# Substitutions in a nanobody directed at the Delphilin PDZ domain

The nanobody covers a surface of the mouse Delphilin PDZ domain built around two β-strands, with a short helix and several loops at its edges. The strands present aliphatic side chains, a glutamate and exposed backbone groups. All structures and binding changes described here are predictions of a computational model, not experimental observations.

Target sequence: MPATNQGWPEDFGFQLGGSGPCFVIEVAEGSSAHAGGLRPGDQILEVEGLAVGGLSRERIVRLARRCPRVPPSLGVLPG

Starting nanobody: DVQLVESGGGLVQPGGSLRLSCAASGRTFSTYVQGWFRQAPGKEREFIGAISLKGGSAYYALSEKGRFTISRDNSKNTLYLQMNSLRPEDTAVYYCAASGYYFPGRGLAETYWGQGTLVTVSS

The two are predicted to dock like this:
């Protein structure tokens, strides 16, 4: 588990793709994201309760990296 | 557990409109993300859009083309899909879904699905 969100999402074992909404494109086996149940195709709709479904990947990453909770909670629906 | 029941499907002519409902019962889902999906015959399930209950904002898949509107009535625990300018290619079984948050150390909450409601768009 990383100590900060500065490397989110990659340091937590996943990558984001797409736009509005962004989705998980891969999840590293053995990572905290994989153990937590994130899977390719999962759509990221909220970060710490804030609606992000209309934001670009870059804006979501910036927002998540500023969150105090490590890692930030995510509102997710499958793809 | 959350139970989801879709209704409002049926036969409609091209250019027509339908409003689908998804009534939720069981545990509160005010802390859940909700969305609509559809599956046309012989095709994979397709995401239509979702709504954030905290923010009240709705988000749509790009293929939606602005004809669909998602809304929610919290007093009735009911999610809606308003479909306008319907086309034959909108023929599908429409599903609603609800899922909770991914939390550190607790993982991802289960996704709950309704049984679906059939929409047929035909002359």
């Amino acid at each position: 588990m990383p100590a900060t969100n500065q490397g989110w999402p990659e340091d937590f074992g996943f990558q984001l793709g797409g736009s509005g909404p962004c989705f998980v494109i891969e999840v590293a086996e053995g990572s905290s994201a994989h153990a937590g149940g994130l899977r390719p195709g999962d759509q990221i709709l909220e970060v710490e309760g804030l609606a992000v479904g209309g934001l670009s990947r870059e804006r979501i990453v910036r927002l998540a990296r500023r969150c105090p909770r490590v890692p930030p909670s995510l509102g997710v629906l499958p793809g | 557990d959350v139970q989801l029941v879709e209704s409002g499907g049926g036969l409609v002519q091209p250019g027509g409109s339908l409003r689908l409902s998804c009534a939720a019962s069981g545990r509160t889902f005010s802390t859940y993300v909700q969305g609509w999906f559809r599956q046309a015959p012989g095709k994979e399930r397709e995401f239509i859009g979702a709504i954030s209950l905290k923010g009240g904002s709705a988000y749509y898949a790009l293929s939606e083309k602005g004809r669909f509107t998602i809304s929610r009535d919290n007093s009735k625990n009911t999610l809606y899909l308003q479909m306008n300018s319907l086309r034959p290619e909108d023929t599908a079984v429409y599903y609603c879904a609800a899922s909770g948050y991914y939390f550190p150390g607790r993982g991802l909450a289960e996704t709950y699905w309704g049984q679906g409601t059939l929409v047929t768009v035909s002359s």

Numbering is sequential along each chain and follows no antibody scheme. In the starting complex, the binder's CDR3 runs along target residues Pro71 to Pro78, CDR1 and CDR2 face target Leu45 and Glu46, and framework aromatics cover target Pro21, Gln43 and Pro78. Each variant is made from, and compared with, the best design so far, called the parent.

## K54N and Y102Q

Together, K54N and Y102Q are predicted to be unfavorable for binding. In the parent, Lys54 of CDR2 only grazes the target. Tyr102 of CDR3 lies against target Gly36 and Leu74, hydrogen-bonds to the Ser32 backbone and pairs its main chain with that of Leu74. The variant cannot be placed reliably. Loss of the ring is a plausible cause, but the two substitutions are not separated.

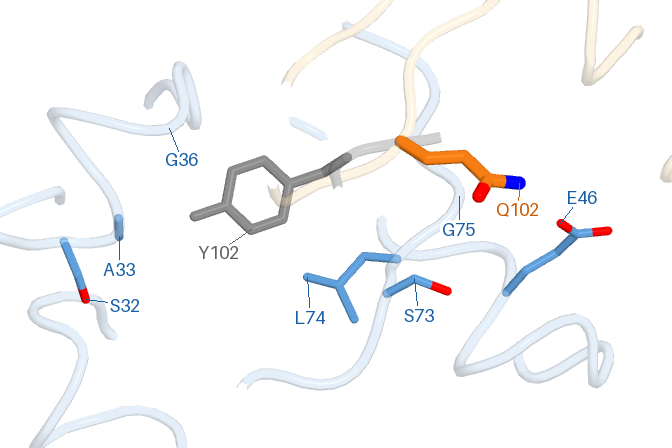
Y102Q, with the old side chain in gray, the new one in orange and target residues, including Ser32, Gly36 and Leu74, in blue. Dashes in these pictures mark polar contacts in a single prediction; the description keeps to bonds found in a majority of the models.

## L108P

The modelled interaction of the L108P variant loses strength against the parent. Leu108 in CDR3 contacts target Val76 and shares a backbone hydrogen bond with target Gly36. Proline lacks an amide hydrogen and restricts the backbone, so it may disturb both interactions, although no dependable structure is available to confirm this.

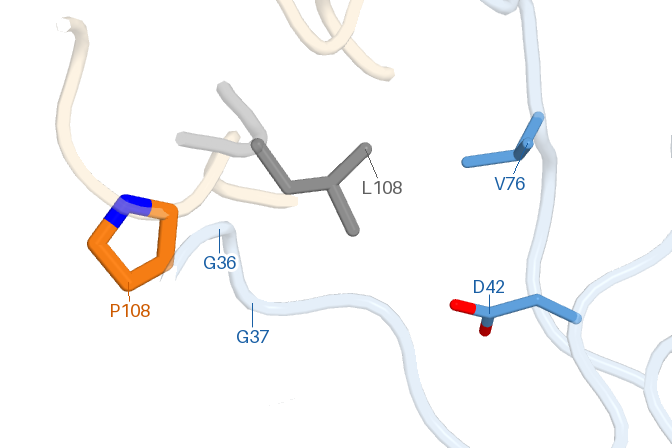
L108P beside target Gly36, Gly37, Asp42 and Val76.

## S99N and L108D

S99N and L108D, applied to this nanobody, yield a looser predicted binder. Both CDR3 positions originally engage target Val76, Ser99 through a hydrogen bond to its backbone and Leu108 through nonpolar contact. The new arrangement is uncertain. A carboxylate is a poor partner for valine, and the longer asparagine may not reproduce serine's bond, so either could contribute.

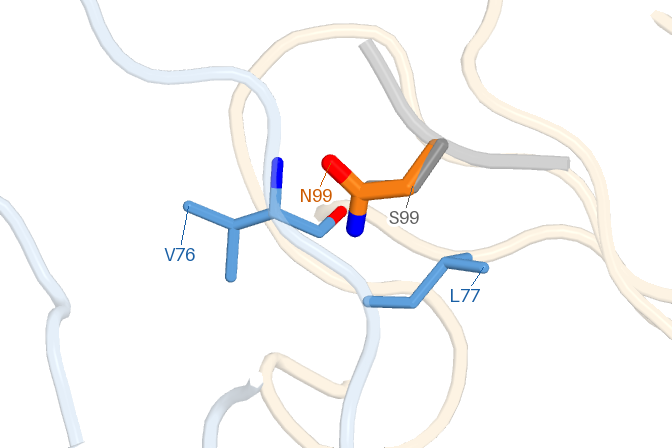
S99N near target Val76 and Leu77, with the variant superimposed on the parent's pose.

## S52N and A58P

The binder is changed by S52N and A58P, and the expected result is impaired binding. In the parent's CDR2, Ser52 hydrogen-bonds to target Glu46, whereas Ala58 has no persistent target contact. The variant has no well-defined binding mode. Asparagine might disrupt the bond, or proline might distort the neighboring backbone.

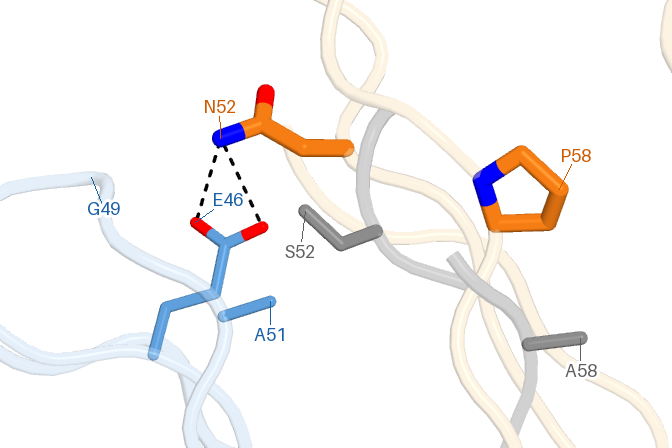
S52N and A58P with target Glu46, Gly49 and Ala51.

## Y101N

In the Y101N variant, computed recognition of the target is poorer than in the parent. Tyr101 of CDR3 spans both target strands, hydrogen-bonding to Glu46 while resting against Gly49, Ser73, Leu74 and Gly75. Asparagine's contacts cannot be assigned, but it is probably too short to cover this surface and still reach the carboxylate.

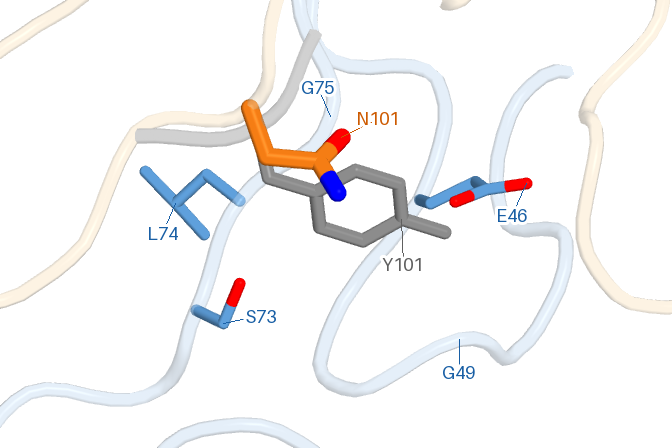
Y101N among target Glu46, Gly49, Ser73, Leu74 and Gly75.

## V33W

In terms of predicted binding, V33W is a step backward from the parent. Val33 of CDR1 sits centrally, against target Leu45, Glu46, Gly75 and Leu77. The model finds no convincing placement for the tryptophan variant, which suggests that this partly nonpolar site has too little room for an indole.

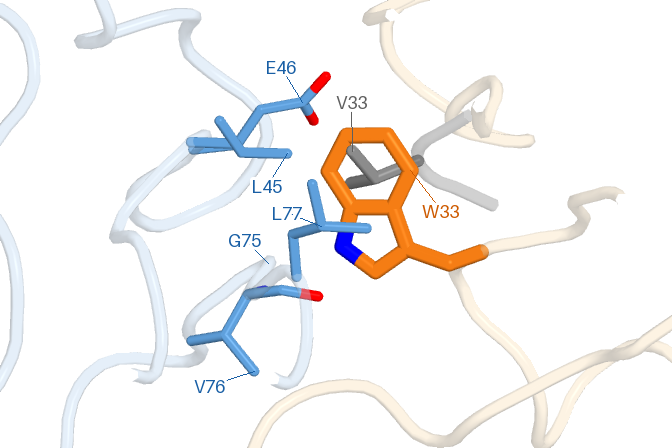
V33W facing target Leu45, Glu46, Gly75 and Leu77.

## Y101L

Y101L is computed to be unfavorable for binding. Leucine keeps hydrophobic bulk, but it cannot replace tyrosine's hydrogen bond to target Glu46 and offers no flat face to target Gly75. Its own contacts remain unresolved. Taken with Y101N, the result suggests that neither polarity nor hydrophobicity alone is enough here.

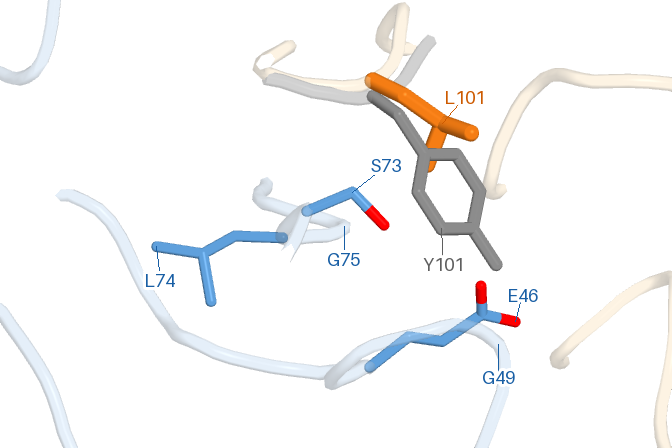
Y101L with target Glu46, Gly49 and Ser73 to Gly75.

## Y101F and Y102F

The interaction made by the variant carrying Y101F and Y102F is predicted to weaken relative to the parent. Both rings remain, but the hydroxyls that bond to target Glu46 and the target Ser32 backbone are gone, and no reliable complex emerges. At least one hydroxyl appears to matter, though the pair does not show which.

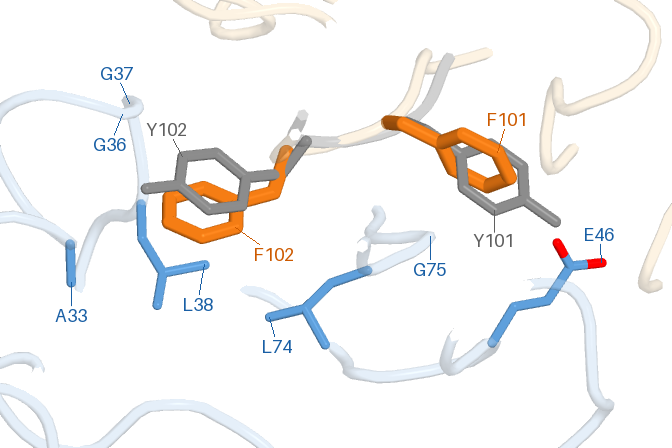
Y101F and Y102F near target Ala33, Gly36, Glu46 and Leu74.

## Y59V and F103H

Y59V and F103H together yield a tighter predicted binder. At the end of CDR2, Tyr59 contacts target Gly53 and Gly54, whereas Val59 contacts Gly20 and Gly53. In CDR3, His103 touches target Ser73 as phenylalanine did. Binder Ser52 also gains contact with target Ala51. A compact residue may fit these glycine-rich loops better, but neither substitution can be credited alone. Both are carried forward in the new parent.

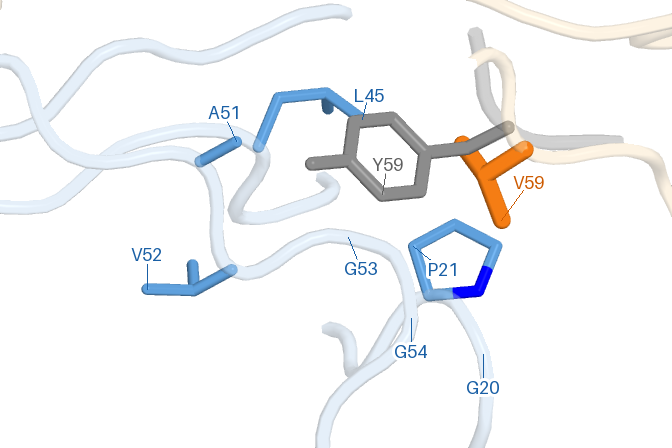
Y59V beside target Gly20, Pro21, Gly53 and Gly54.

## L53S

The binder is changed by L53S, and modelled binding is enhanced. Leu53 of CDR2 makes only marginal contact with target Glu46, whereas Ser53 hydrogen-bonds to it through both backbone and side chain. A small polar donor suits a carboxylate better than a hydrocarbon does, which probably outweighs the lost contact between binder Ser52 and target Ala51. This variant becomes the parent.

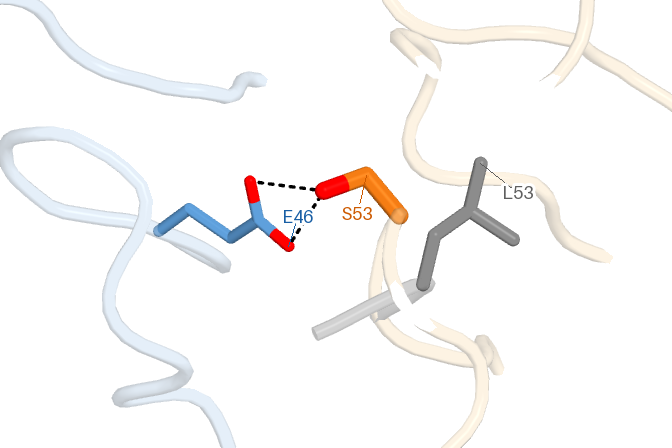
L53S next to target Glu46.

## Y102K

In the Y102K variant, predicted recognition is poorer than in the parent. Lys102 keeps the backbone pairing with target Leu74 but gives up tyrosine's packing against Gly36, Leu38 and Leu74. It instead forms a salt bridge with target Asp42, bonds to the Gly37 backbone and touches Val76.

Nearby, binder Leu108 loses its hydrogen bond to target Gly36 and its contact with Val76, and binder Arg106 approaches the like-charged target Arg69. The new salt bridge apparently does not repay the lost aromatic packing and the rearrangement of CDR3.

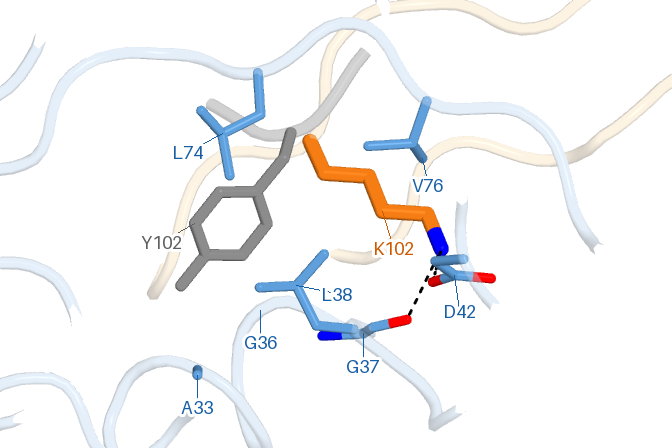
Y102K among target Gly36, Gly37, Leu38, Asp42 and Leu74.

## S52Y

In terms of computed binding, S52Y is neither a gain nor a loss. Ser52 has little target contact in this parent. Tyr52 reaches target Leu45, Glu46, Ala51 and Gly53 and hydrogen-bonds to the backbones of Gly53 and Gly54, while binder Ala50 loses contact with Leu45. The cost of accommodating the ring may offset its added interactions. The parent keeps serine.

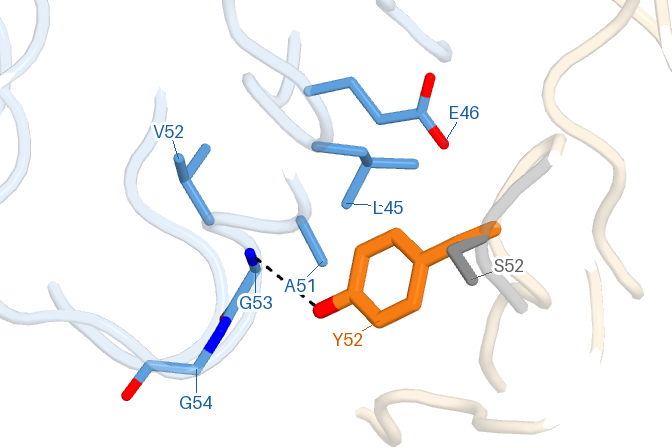
S52Y with target Leu45, Glu46, Ala51, Gly53 and Gly54.

## V59Y and T111S

The combination of V59Y and T111S is predicted to be strongly unfavorable. The restored Tyr59 settles differently than in the starting design, bonding to the target Leu45 backbone and touching Leu45, Ala51 and Gly53, without valine's Gly20 contact. Ser111 of CDR3 retains threonine's contact with target Pro78.

In the binder framework, Phe37 moves from target Pro78 to Leu77, and Phe47 gains contact with target Leu45. These shifts suggest a less favorable seating of the whole nanobody, though the large loss cannot be assigned to one substitution.

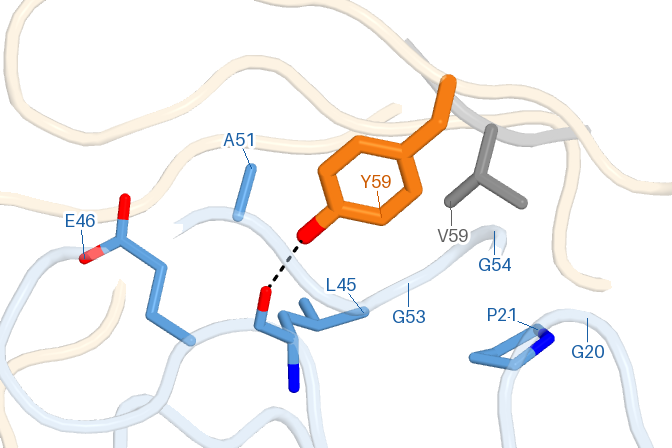
V59Y near target Gly20, Leu45, Ala51 and Gly53.

## Q34M

The modelled interaction of the Q34M variant gains strength over the parent. Glutamine and methionine at this CDR1 position both scarcely reach target Leu77, and binder Tyr101 loses its contact with target Ser73, so the contacts do not explain the gain. This position usually points into the nanobody core, where methionine might support the loop better. Q34M is carried forward.

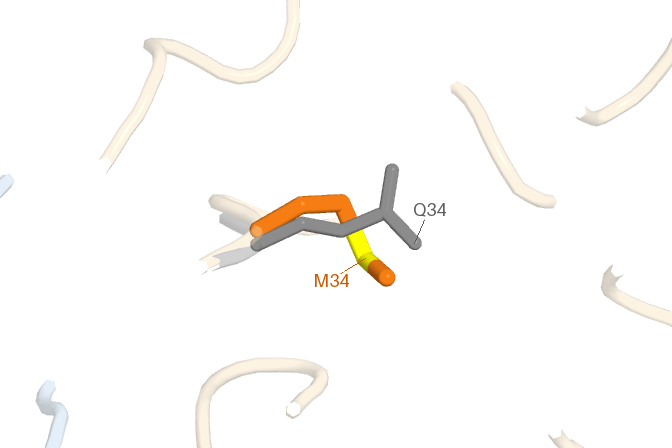
Q34M, with no target residue close enough to be drawn.

## K54S

K54S, applied to this parent, yields a looser predicted binder. Neither lysine nor serine holds a steady target contact, and binder Tyr101 even gains a bond to the target Gly49 backbone and a contact with Ser73. Direct contacts therefore leave the loss unexplained. Longer-range attraction between lysine and target Glu46 is one possibility, also consistent with the earlier variant containing K54N.

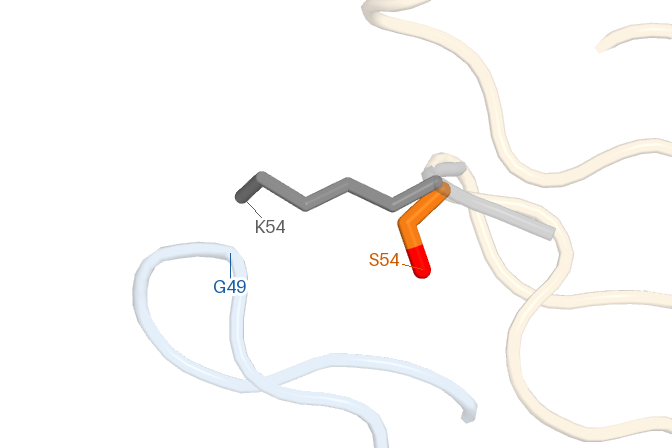
K54S near target Gly49.

## V33W and G107T

The binder is changed by V33W and G107T, and a large impairment of binding is predicted. In the parent, Val33 rests against target Leu45 and Glu46, and Gly107 of CDR3 just brushes target Gly36. The variant's geometry is uncertain. Crowding by tryptophan would agree with the result for V33W alone, and threonine may also strain the loop beside binder Leu108, but its share is unknown.

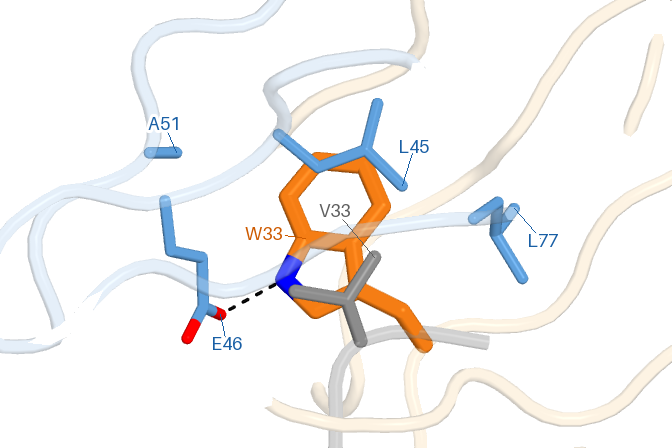
V33W with target Leu45, Glu46, Ala51 and Leu77.

## The design combining Q34M, L53S, Y59V and F103H

The best design carries these four substitutions. Its predicted binding is far better than that of the starting nanobody, and its interface is modelled with confidence.

Final sequence: DVQLVESGGGLVQPGGSLRLSCAASGRTFSTYVMGWFRQAPGKEREFIGAISSKGGSAVYALSEKGRFTISRDNSKNTLYLQMNSLRPEDTAVYYCAASGYYHPGRGLAETYWGQGTLVTVSS

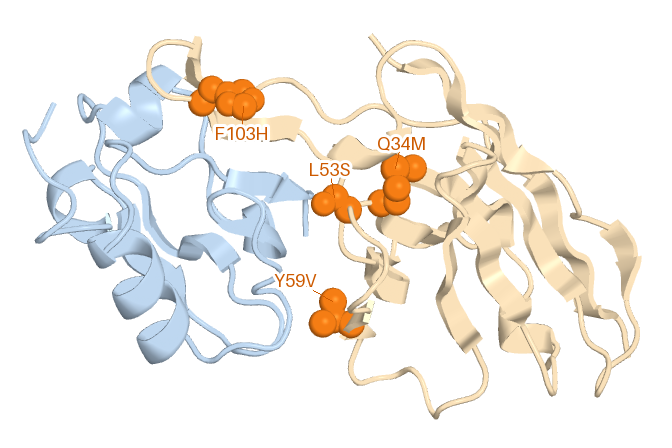
The whole final complex, with the target in pale blue, the binder in pale orange and the side chains that differ from the start as orange spheres.

## What the target wants from a binder

The predictions favor hydrogen-bond donors around target Glu46, supplied by a small serine at binder position 53 and a tyrosine at 101. They also favor a CDR3 that pairs with exposed target backbone, in which binder Gly100, Tyr102 and Leu108 bond to Val76, Leu74 and Gly36, respectively. Tyrosine at 102 and leucine at 108 add nonpolar packing beside these bonds.

Compact side chains suit the rest of the site, with binder Val33 and Ala50 over target Leu45 and binder Val59 at target Gly53, although Val59 is supported only by paired substitutions. Binder Phe37, Thr111 and Trp113 surround target Pro78, and binder Phe47 covers target Pro21 and Gln43. Methionine at binder position 34 and lysine at 54 are preferred despite little direct contact.

The predictions disfavor tryptophan at binder position 33, proline at 108 and replacement of the tyrosines at 101 and 102. They also argue against adding a salt bridge or extra bulk at the expense of existing packing and backbone hydrogen bonds.